User: How does a binder grip a surface where acidic and basic side chains lie beside exposed backbone and an aromatic ring, when every polar group it buries must give up water? The target is a winged helix-turn-helix transcriptional regulator from Salinigranum, possibly just one domain of it, and the binder is a nanobody.

Target: MTLDTDQQAAWHDLADVLGAKYAPHVLFALDADDRRFSNLRRELDVTSSTLSRRLDALSCRGLVSRRVAATSPPTTWYTLTDAGRDVVAALSTIDDRARVVPCGDGTCAHLSSPASLDCCD

Starting nanobody: QVQLQESGGGLVQAGGSLRLSCAASGSTSRIRIMGWYRQAPGKQRELVAHSARGGDAYYADSVKGRFTISRDNAKNTVYLQMNSLKPEDTAVYYCNAWELLPSGPLTDYWGQGTQVTVSS

Backbone model:
Amino acid sequence: MTLDTDQQAAWHDLADVLGAKYAPHVLFALDADDRRFSNLRRELDVTSSTLSRRLDALSCRGLVSRRVAATSPPTTWYTLTDAGRDVVAALSTIDDRARVVPCGDGTCAHLSSPASLDCCD
Amino acid sequence: QVQLQESGGGLVQAGGSLRLSCAASGSTSRIRIMGWYRQAPGKQRELVAHSARGGDAYYADSVKGRFTISRDNAKNTVYLQMNSLKPEDTAVYYCNAWELLPSGPLTDYWGQGTQVTVSS
Repeated sequence: MTLDTDQQAAWHDLADVLGAKYAPHVLFALDADDRRFSNLRRELDVTSSTLSRRLDALSCRGLVSRRVAATSPPTTWYTLTDAGRDVVAALSTIDDRARVVPCGDGTCAHLSSPASLDCCD
Repeated sequence: QVQLQESGGGLVQAGGSLRLSCAASGSTSRIRIMGWYRQAPGKQRELVAHSARGGDAYYADSVKGRFTISRDNAKNTVYLQMNSLKPEDTAVYYCNAWELLPSGPLTDYWGQGTQVTVSS
């Protein structure tokens, strides 16, 4: 696949939104079901401020939609957009064995060289 | 083009239980959220519980721990198990359903209501 300038910008935008902590986790939770804020927070075990920022970012970037039913009290639901479902479908093809090597203490232990590299900078 | 039919209402003594059912028929494929509202005489209609297709649920504070909502998606039916009923639960209970799409208008449907009366 050859990436032109427009495709590179699209991939950069996607990497920015997915690279935020919990962003893929929110997307997967919403693929499983439409959710209320409180149920998402509990399932992901995150603070309210962290979840709010993730939902705002995902919504602003067009992957999640916030819908408010006019009830007493109002009920807020989160659901995936079509683009969000496409992203989840792509992410779902990742085998659990296809993992990025974690950064440890800044040393790249998977390298065969005895010299350490400053990973994760 | 969606019809909702409630059943299971009636008269019960305080402390008792009832199970309400609501079956959806017609063009039901877009229904994402089903739930229950109630309206007591002289009061505004209030939300009791909602259920998403996967089982994610919301309950009003006044019914938490006593009421349980559940769904059978194959039958397009939502249930409300009401335990430890109090006279304050006396109301007409309405089934409600929503097409929860990511954009466009929110379309809802309502049943005709079923009376629940809790005597002391």

Advisor: It needs to replace that water with suitable partners while fitting the surface. All structures and outcomes here are computed, so experiments might show something different. Nanobody numbering is sequential, and each mutant is compared with the running best, initially the starting design.

User: In CDR2, G54 hydrogen-bonds through its backbone to the target's D33. Does G54R make a stronger binder or a weaker one?

Advisor: A weaker one, by prediction. The mutant has no reliable pose, so the cause is unclear.

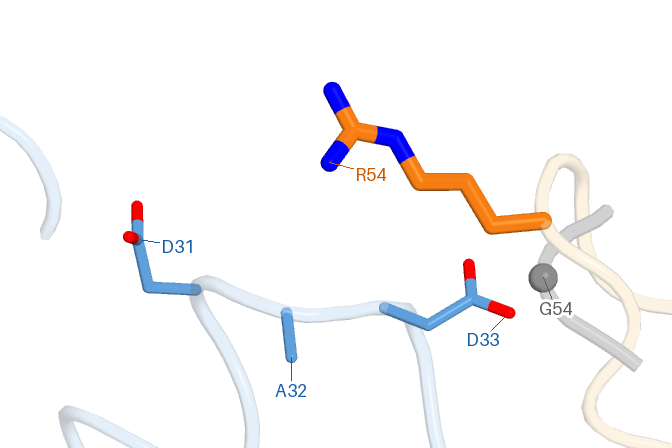
G54R near target D31, A32 and D33, with the old side chain gray, the new one orange and target residues blue. Throughout, dashed lines are the polar contacts of just the one model drawn; the text counts only contacts that most of the models share.

User: The backbone of L101 in CDR3 hydrogen-bonds to target R67. Is L101F favourable?

Advisor: No, it is predicted to be very unfavourable. No convincing complex emerges; perhaps the larger ring disturbs the loop that presents this backbone.

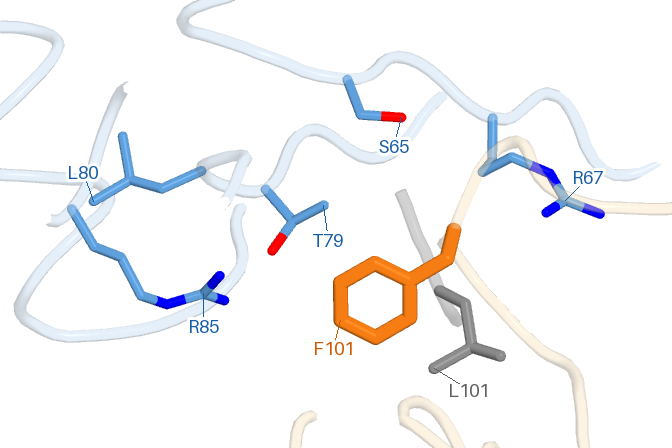
L101F near target S65, R67, T79, L80 and R85.

User: G104 in CDR3 also makes a backbone hydrogen bond to target R67. Does G104S sacrifice binding strength?

Advisor: Yes, predicted strength falls, and the pose is uncertain. Glycine can adopt backbone angles that serine resists, which may matter in this loop.

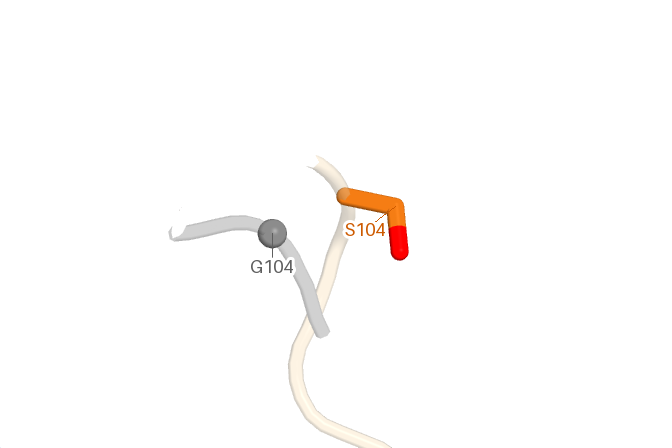
G104S, with no target residue close enough to be drawn.

User: I33 in CDR1 rests against target W77. I33V: good idea or bad idea?

Advisor: Bad idea; predicted binding drops sharply, with no dependable pose. Valine is one carbon smaller, so a close fit against the ring may be important.

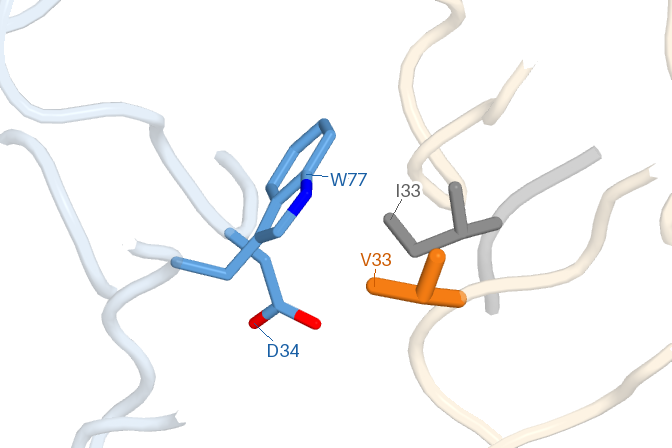
I33V beside target D34 and W77.

User: Take G54R, A57T and P102R together. The backbones of G54 and A57 in CDR2 bond to target D33 and N39, respectively. P102 in CDR3 has a backbone bond to target S65 and touches T81. Stronger or weaker?

Advisor: Stronger in the prediction, and this becomes the running best. The pose shifts. R54 keeps the D33 bond, lies against that residue and hydrogen-bonds to the backbones of target D31 and A32. The T57 backbone bonds to target R36, while R102 and binder R30 form salt bridges with target D82. Binder R32 and I33 now touch target D34, though R32 loses its salt bridge there and binder L100 leaves D34 and R67.

Since G54R alone is unfavourable, the gain seems to need at least one of its companions, but neither can be singled out.

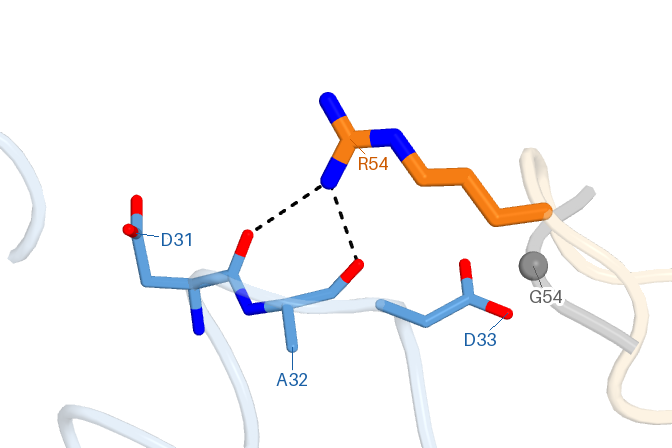
G54R in the triple mutant, near target D31, A32 and D33.

User: D108 in CDR3 now lies against target R67 and forms a salt bridge with it. Is D108Q favourable?

Advisor: No, the predicted loss is large, and the mutant finds no trustworthy pose. Glutamine is neutral and longer, so it probably cannot replace a well-placed carboxylate.

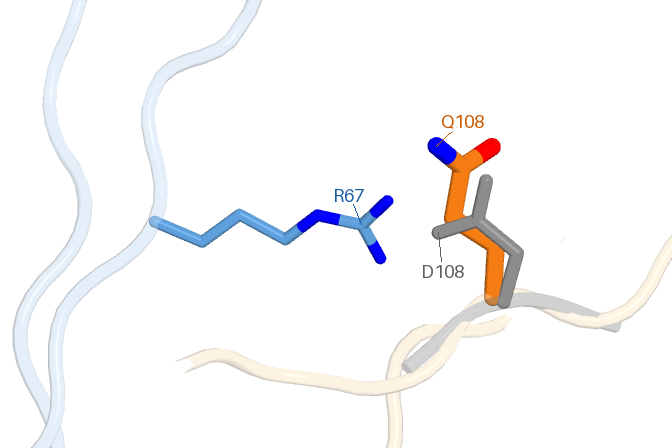
D108Q beside target R67, with the mutant laid onto the earlier design's pose.

User: Binder I33 now touches both D34 and W77 on the target. Does I33F sacrifice strength?

Advisor: Yes, a great deal by prediction, and the pose is unresolved. With valine also faring badly, this spot seems to need isoleucine's shape as well as its hydrophobicity.

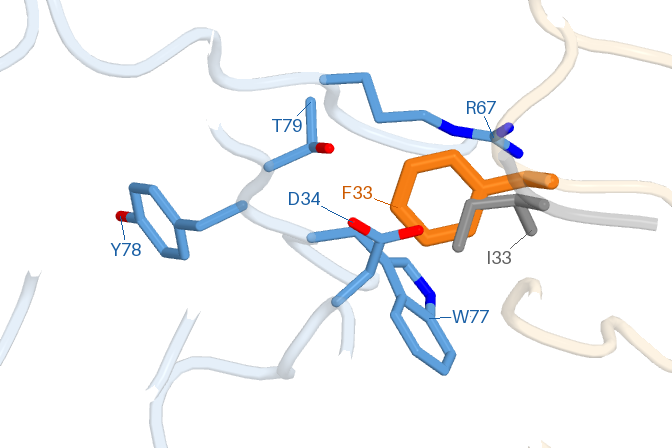
I33F among target D34, R67, W77, Y78 and T79.

User: R54 bonds to target D31, A32 and D33. D56 in CDR2 bonds to target D33, pairs with R36 and touches N39 and W77, while D108 pairs with R67. R54G, D56Y and D108E together: good idea or bad?

Advisor: Bad idea; computed binding falls steeply, leaving no credible pose. The mutant removes an arginine and an acid and lengthens another acid, so the blame cannot be apportioned.

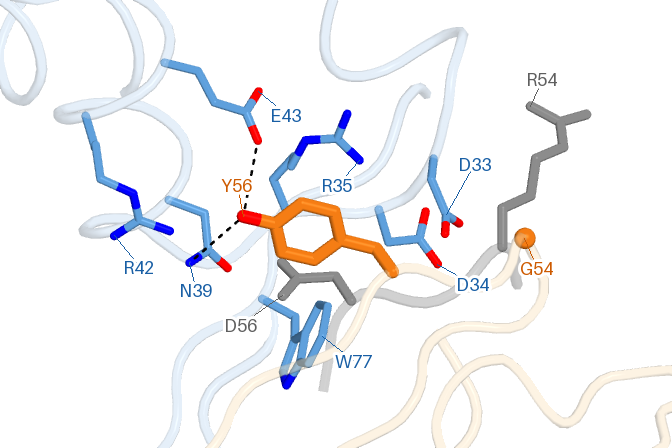
D56Y and R54G near target D33, D34, R35, N39, R42, E43 and W77.

User: R54 reaches the backbones of target D31 and A32, besides bonding to D33 and lying against it. Is R54L stronger or weaker?

Advisor: Stronger, as modelled, and it is carried forward. L54 gives up the D31 and A32 bonds but keeps its backbone bond and packing at D33. Binder R32 regains its salt bridge with target D34, while binder D56 loses its bond to D33. In this pose, leucine may provide the useful packing without the cost of pinning down a long, charged side chain.

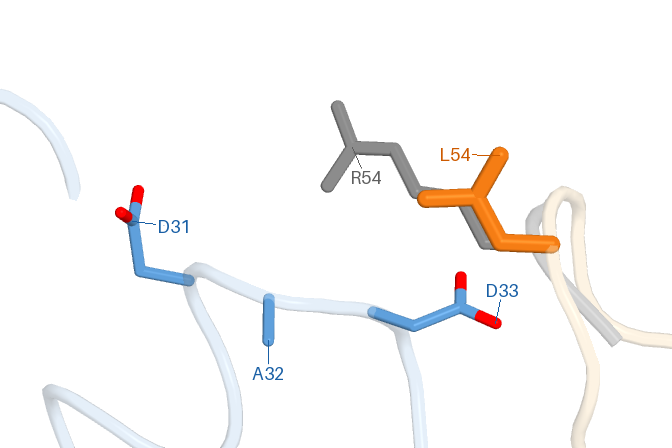
R54L near target D31, A32 and D33.

User: Binder D56 forms a salt bridge with target R36, hydrogen-bonds to its backbone and touches N39 and W77. Is D56P favourable?

Advisor: No, it is predicted to be highly unfavourable, with no settled pose. Proline removes the charge and the backbone NH, and probably distorts CDR2 as well.

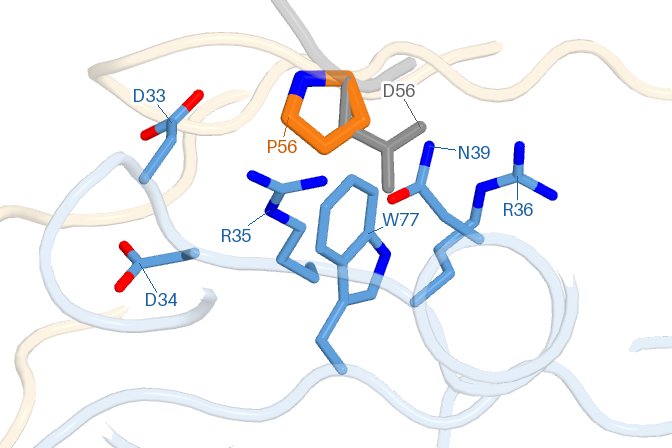
D56P laid onto the earlier design's pose, near target D33, D34, R35, R36, N39 and W77.

User: P105 in CDR3 only grazes target S65. Does P105E sacrifice strength?

Advisor: No, predicted strength improves, making this the running best. E105 also just brushes S65, so the contacts do not explain the gain.

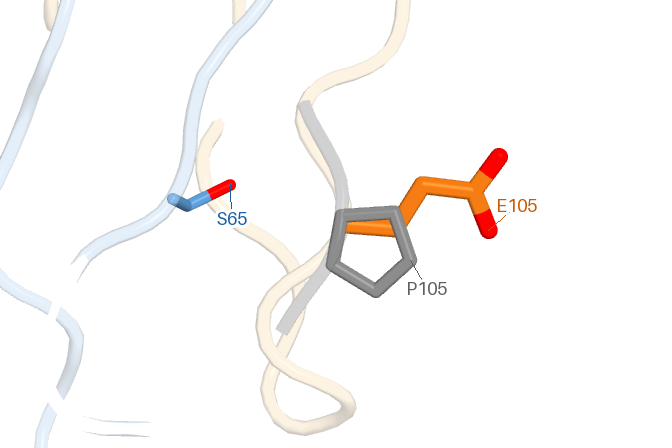
P105E beside target S65.

User: L54 lies against target D33 and bonds to it, the T57 backbone bonds to target R36, and T107 in CDR3 hardly meets target R67. L54R, T57I and T107N together: good idea or bad?

Advisor: Neither, really. Predicted binding holds steady, and the running best stays. R54 adds a bond to the backbone of target A32, I57 keeps the R36 bond, and N107 remains marginal. Binder R32 loses its bond to target T79, and binder Y58 leaves R36. Gains and losses may be cancelling.

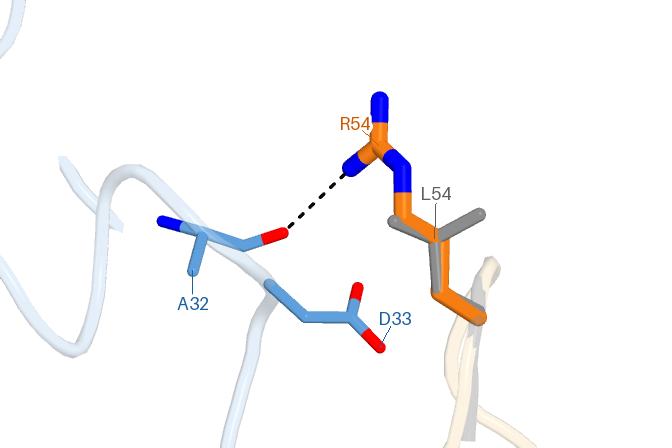
L54R in the triple mutant, beside target A32 and D33.

User: In CDR2, the G55 backbone bonds to target D33, and Y58 touches target R36 and T75. L106 in CDR3 covers target R66, R67 and T79. Are G55L, Y58F and L106G together stronger or weaker?

Advisor: Weaker, by prediction. L55 keeps its bond and packs against target A32 and D33, and F58 adds target T71, but G106 makes no lasting contact. Binder Y37, H50 and N96 gain hydrogen bonds to target R67, while binder I33, L54 and W98 lose packing on D34, D33 and A69, respectively. Lost packing may outweigh the new bonds, though no single substitution is isolated.

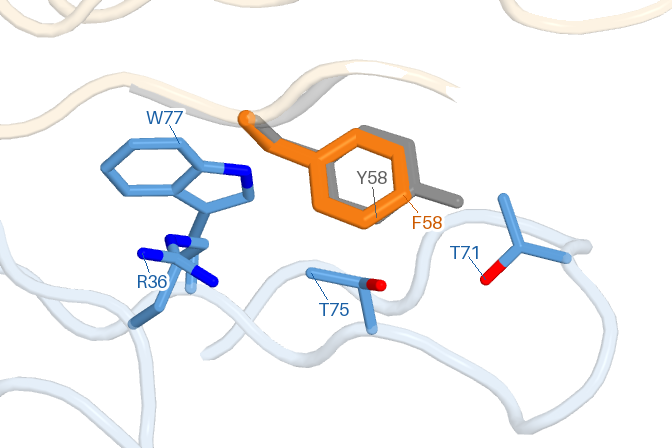
Y58F in the triple mutant, near target R36, T71, T75 and W77.

User: Back at binder D56, which pairs with target R36 and touches N39 and W77, is D56L favourable?

Advisor: No, the prediction is unfavourable. L56 makes a backbone bond to target D33 and touches D33, R35 and N39, but the R36 interactions disappear. Binder R53 gains a backbone bond to target D34 as binder R32 loses its hold there. Nonpolar contact seems a poor trade for the charge pair.

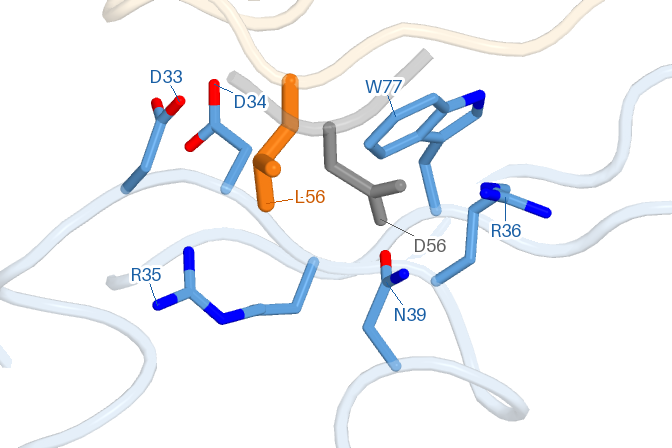
D56L near target D33, D34, R35, R36, N39 and W77.

User: Does D56Y alone, replacing that same partner of target R36, sacrifice strength?

Advisor: Yes, modelled strength declines. Y56 touches target D33, R35, N39 and W77, hydrogen-bonds to R35 and E43, and bonds through its backbone to D33. All this apparently fails to make up for the missing salt bridge.

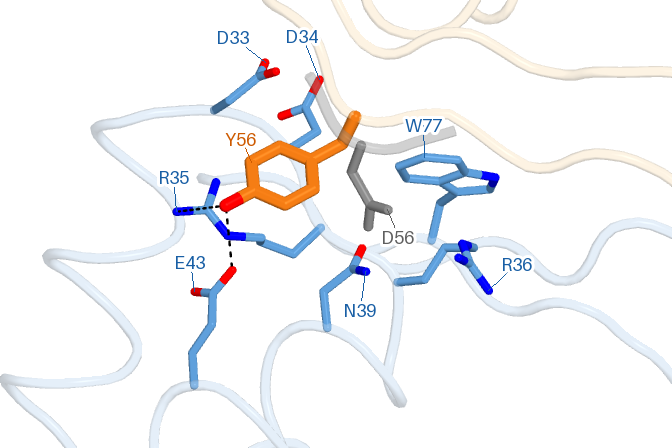
D56Y near target D33, D34, R35, R36, N39, E43 and W77.

User: And D56E, lengthening the side chain that pairs with target R36: good idea or bad?

Advisor: Neither; predicted binding is about level, so D56 stays. E56 forms its salt bridge with target R35 instead, touches R35, N39 and W77, and makes a backbone bond to D33. Set beside proline, leucine and tyrosine, this suggests that negative charge matters more than which arginine receives it.

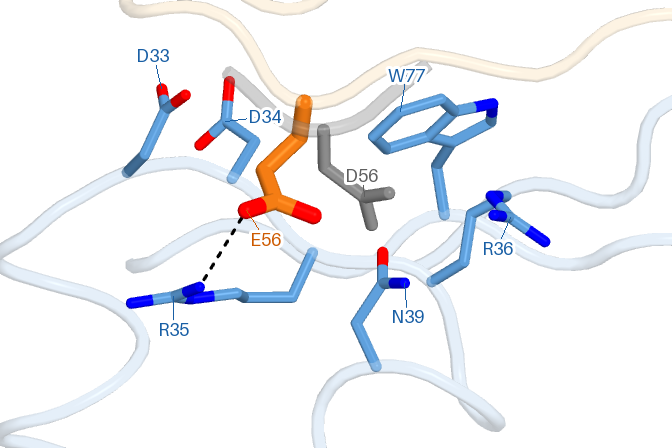
D56E near target D33, D34, R35, R36, N39 and W77.

User: Binder Y58 lies against target R36 and T75. Is Y58F alone stronger or weaker?

Advisor: Neither; it is predicted to bind equivalently, and Y58 stays. F58 keeps those contacts and adds target T71, so the hydroxyl looks dispensable. The earlier loss in combination therefore probably involves G55L, L106G or both.

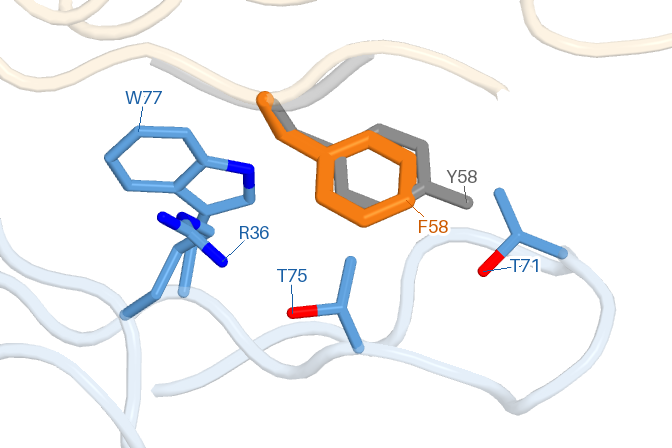
Y58F near target R36, T71, T75 and W77.

User: Which design is best overall, and what does this target want?

Advisor: The best carries G54L, A57T, P102R and P105E. It is predicted to bind far better than the start, with a confidently modelled interface.

Final nanobody: QVQLQESGGGLVQAGGSLRLSCAASGSTSRIRIMGWYRQAPGKQRELVAHSARLGDTYYADSVKGRFTISRDNAKNTVYLQMNSLKPEDTAVYYCNAWELLRSGELTDYWGQGTQVTVSS

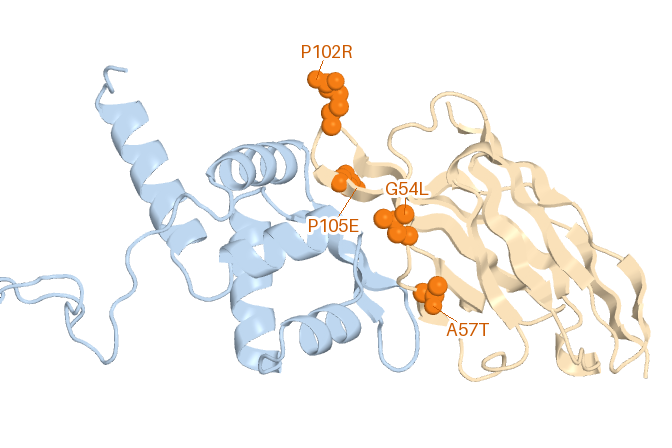
The final complex, with the target pale blue, the binder pale orange and side chains that differ from the start as orange spheres.

The predictions favor close packing around target W77 from binder I33, H50, A52 and W98, with isoleucine preferred at 33. The backbones of binder residues 53 to 55 hold target D33, with leucine at 54 packing against it. An aromatic ring at 58 lies on target R36, and binder L106 covers R66, R67 and T79.

They also favor matched charges: an acid at binder 56 for target R35 or R36, aspartate at 108 for R67, and arginines at 30 and 32 for D82 and D34. E105 helps for reasons the contacts leave open, and R102 has no clear contact in the final complex.

The changes they disfavor are resizing binder I33, removing the charge at 56 or 108 and, at least in the starting design, phenylalanine at 101 or serine at 104.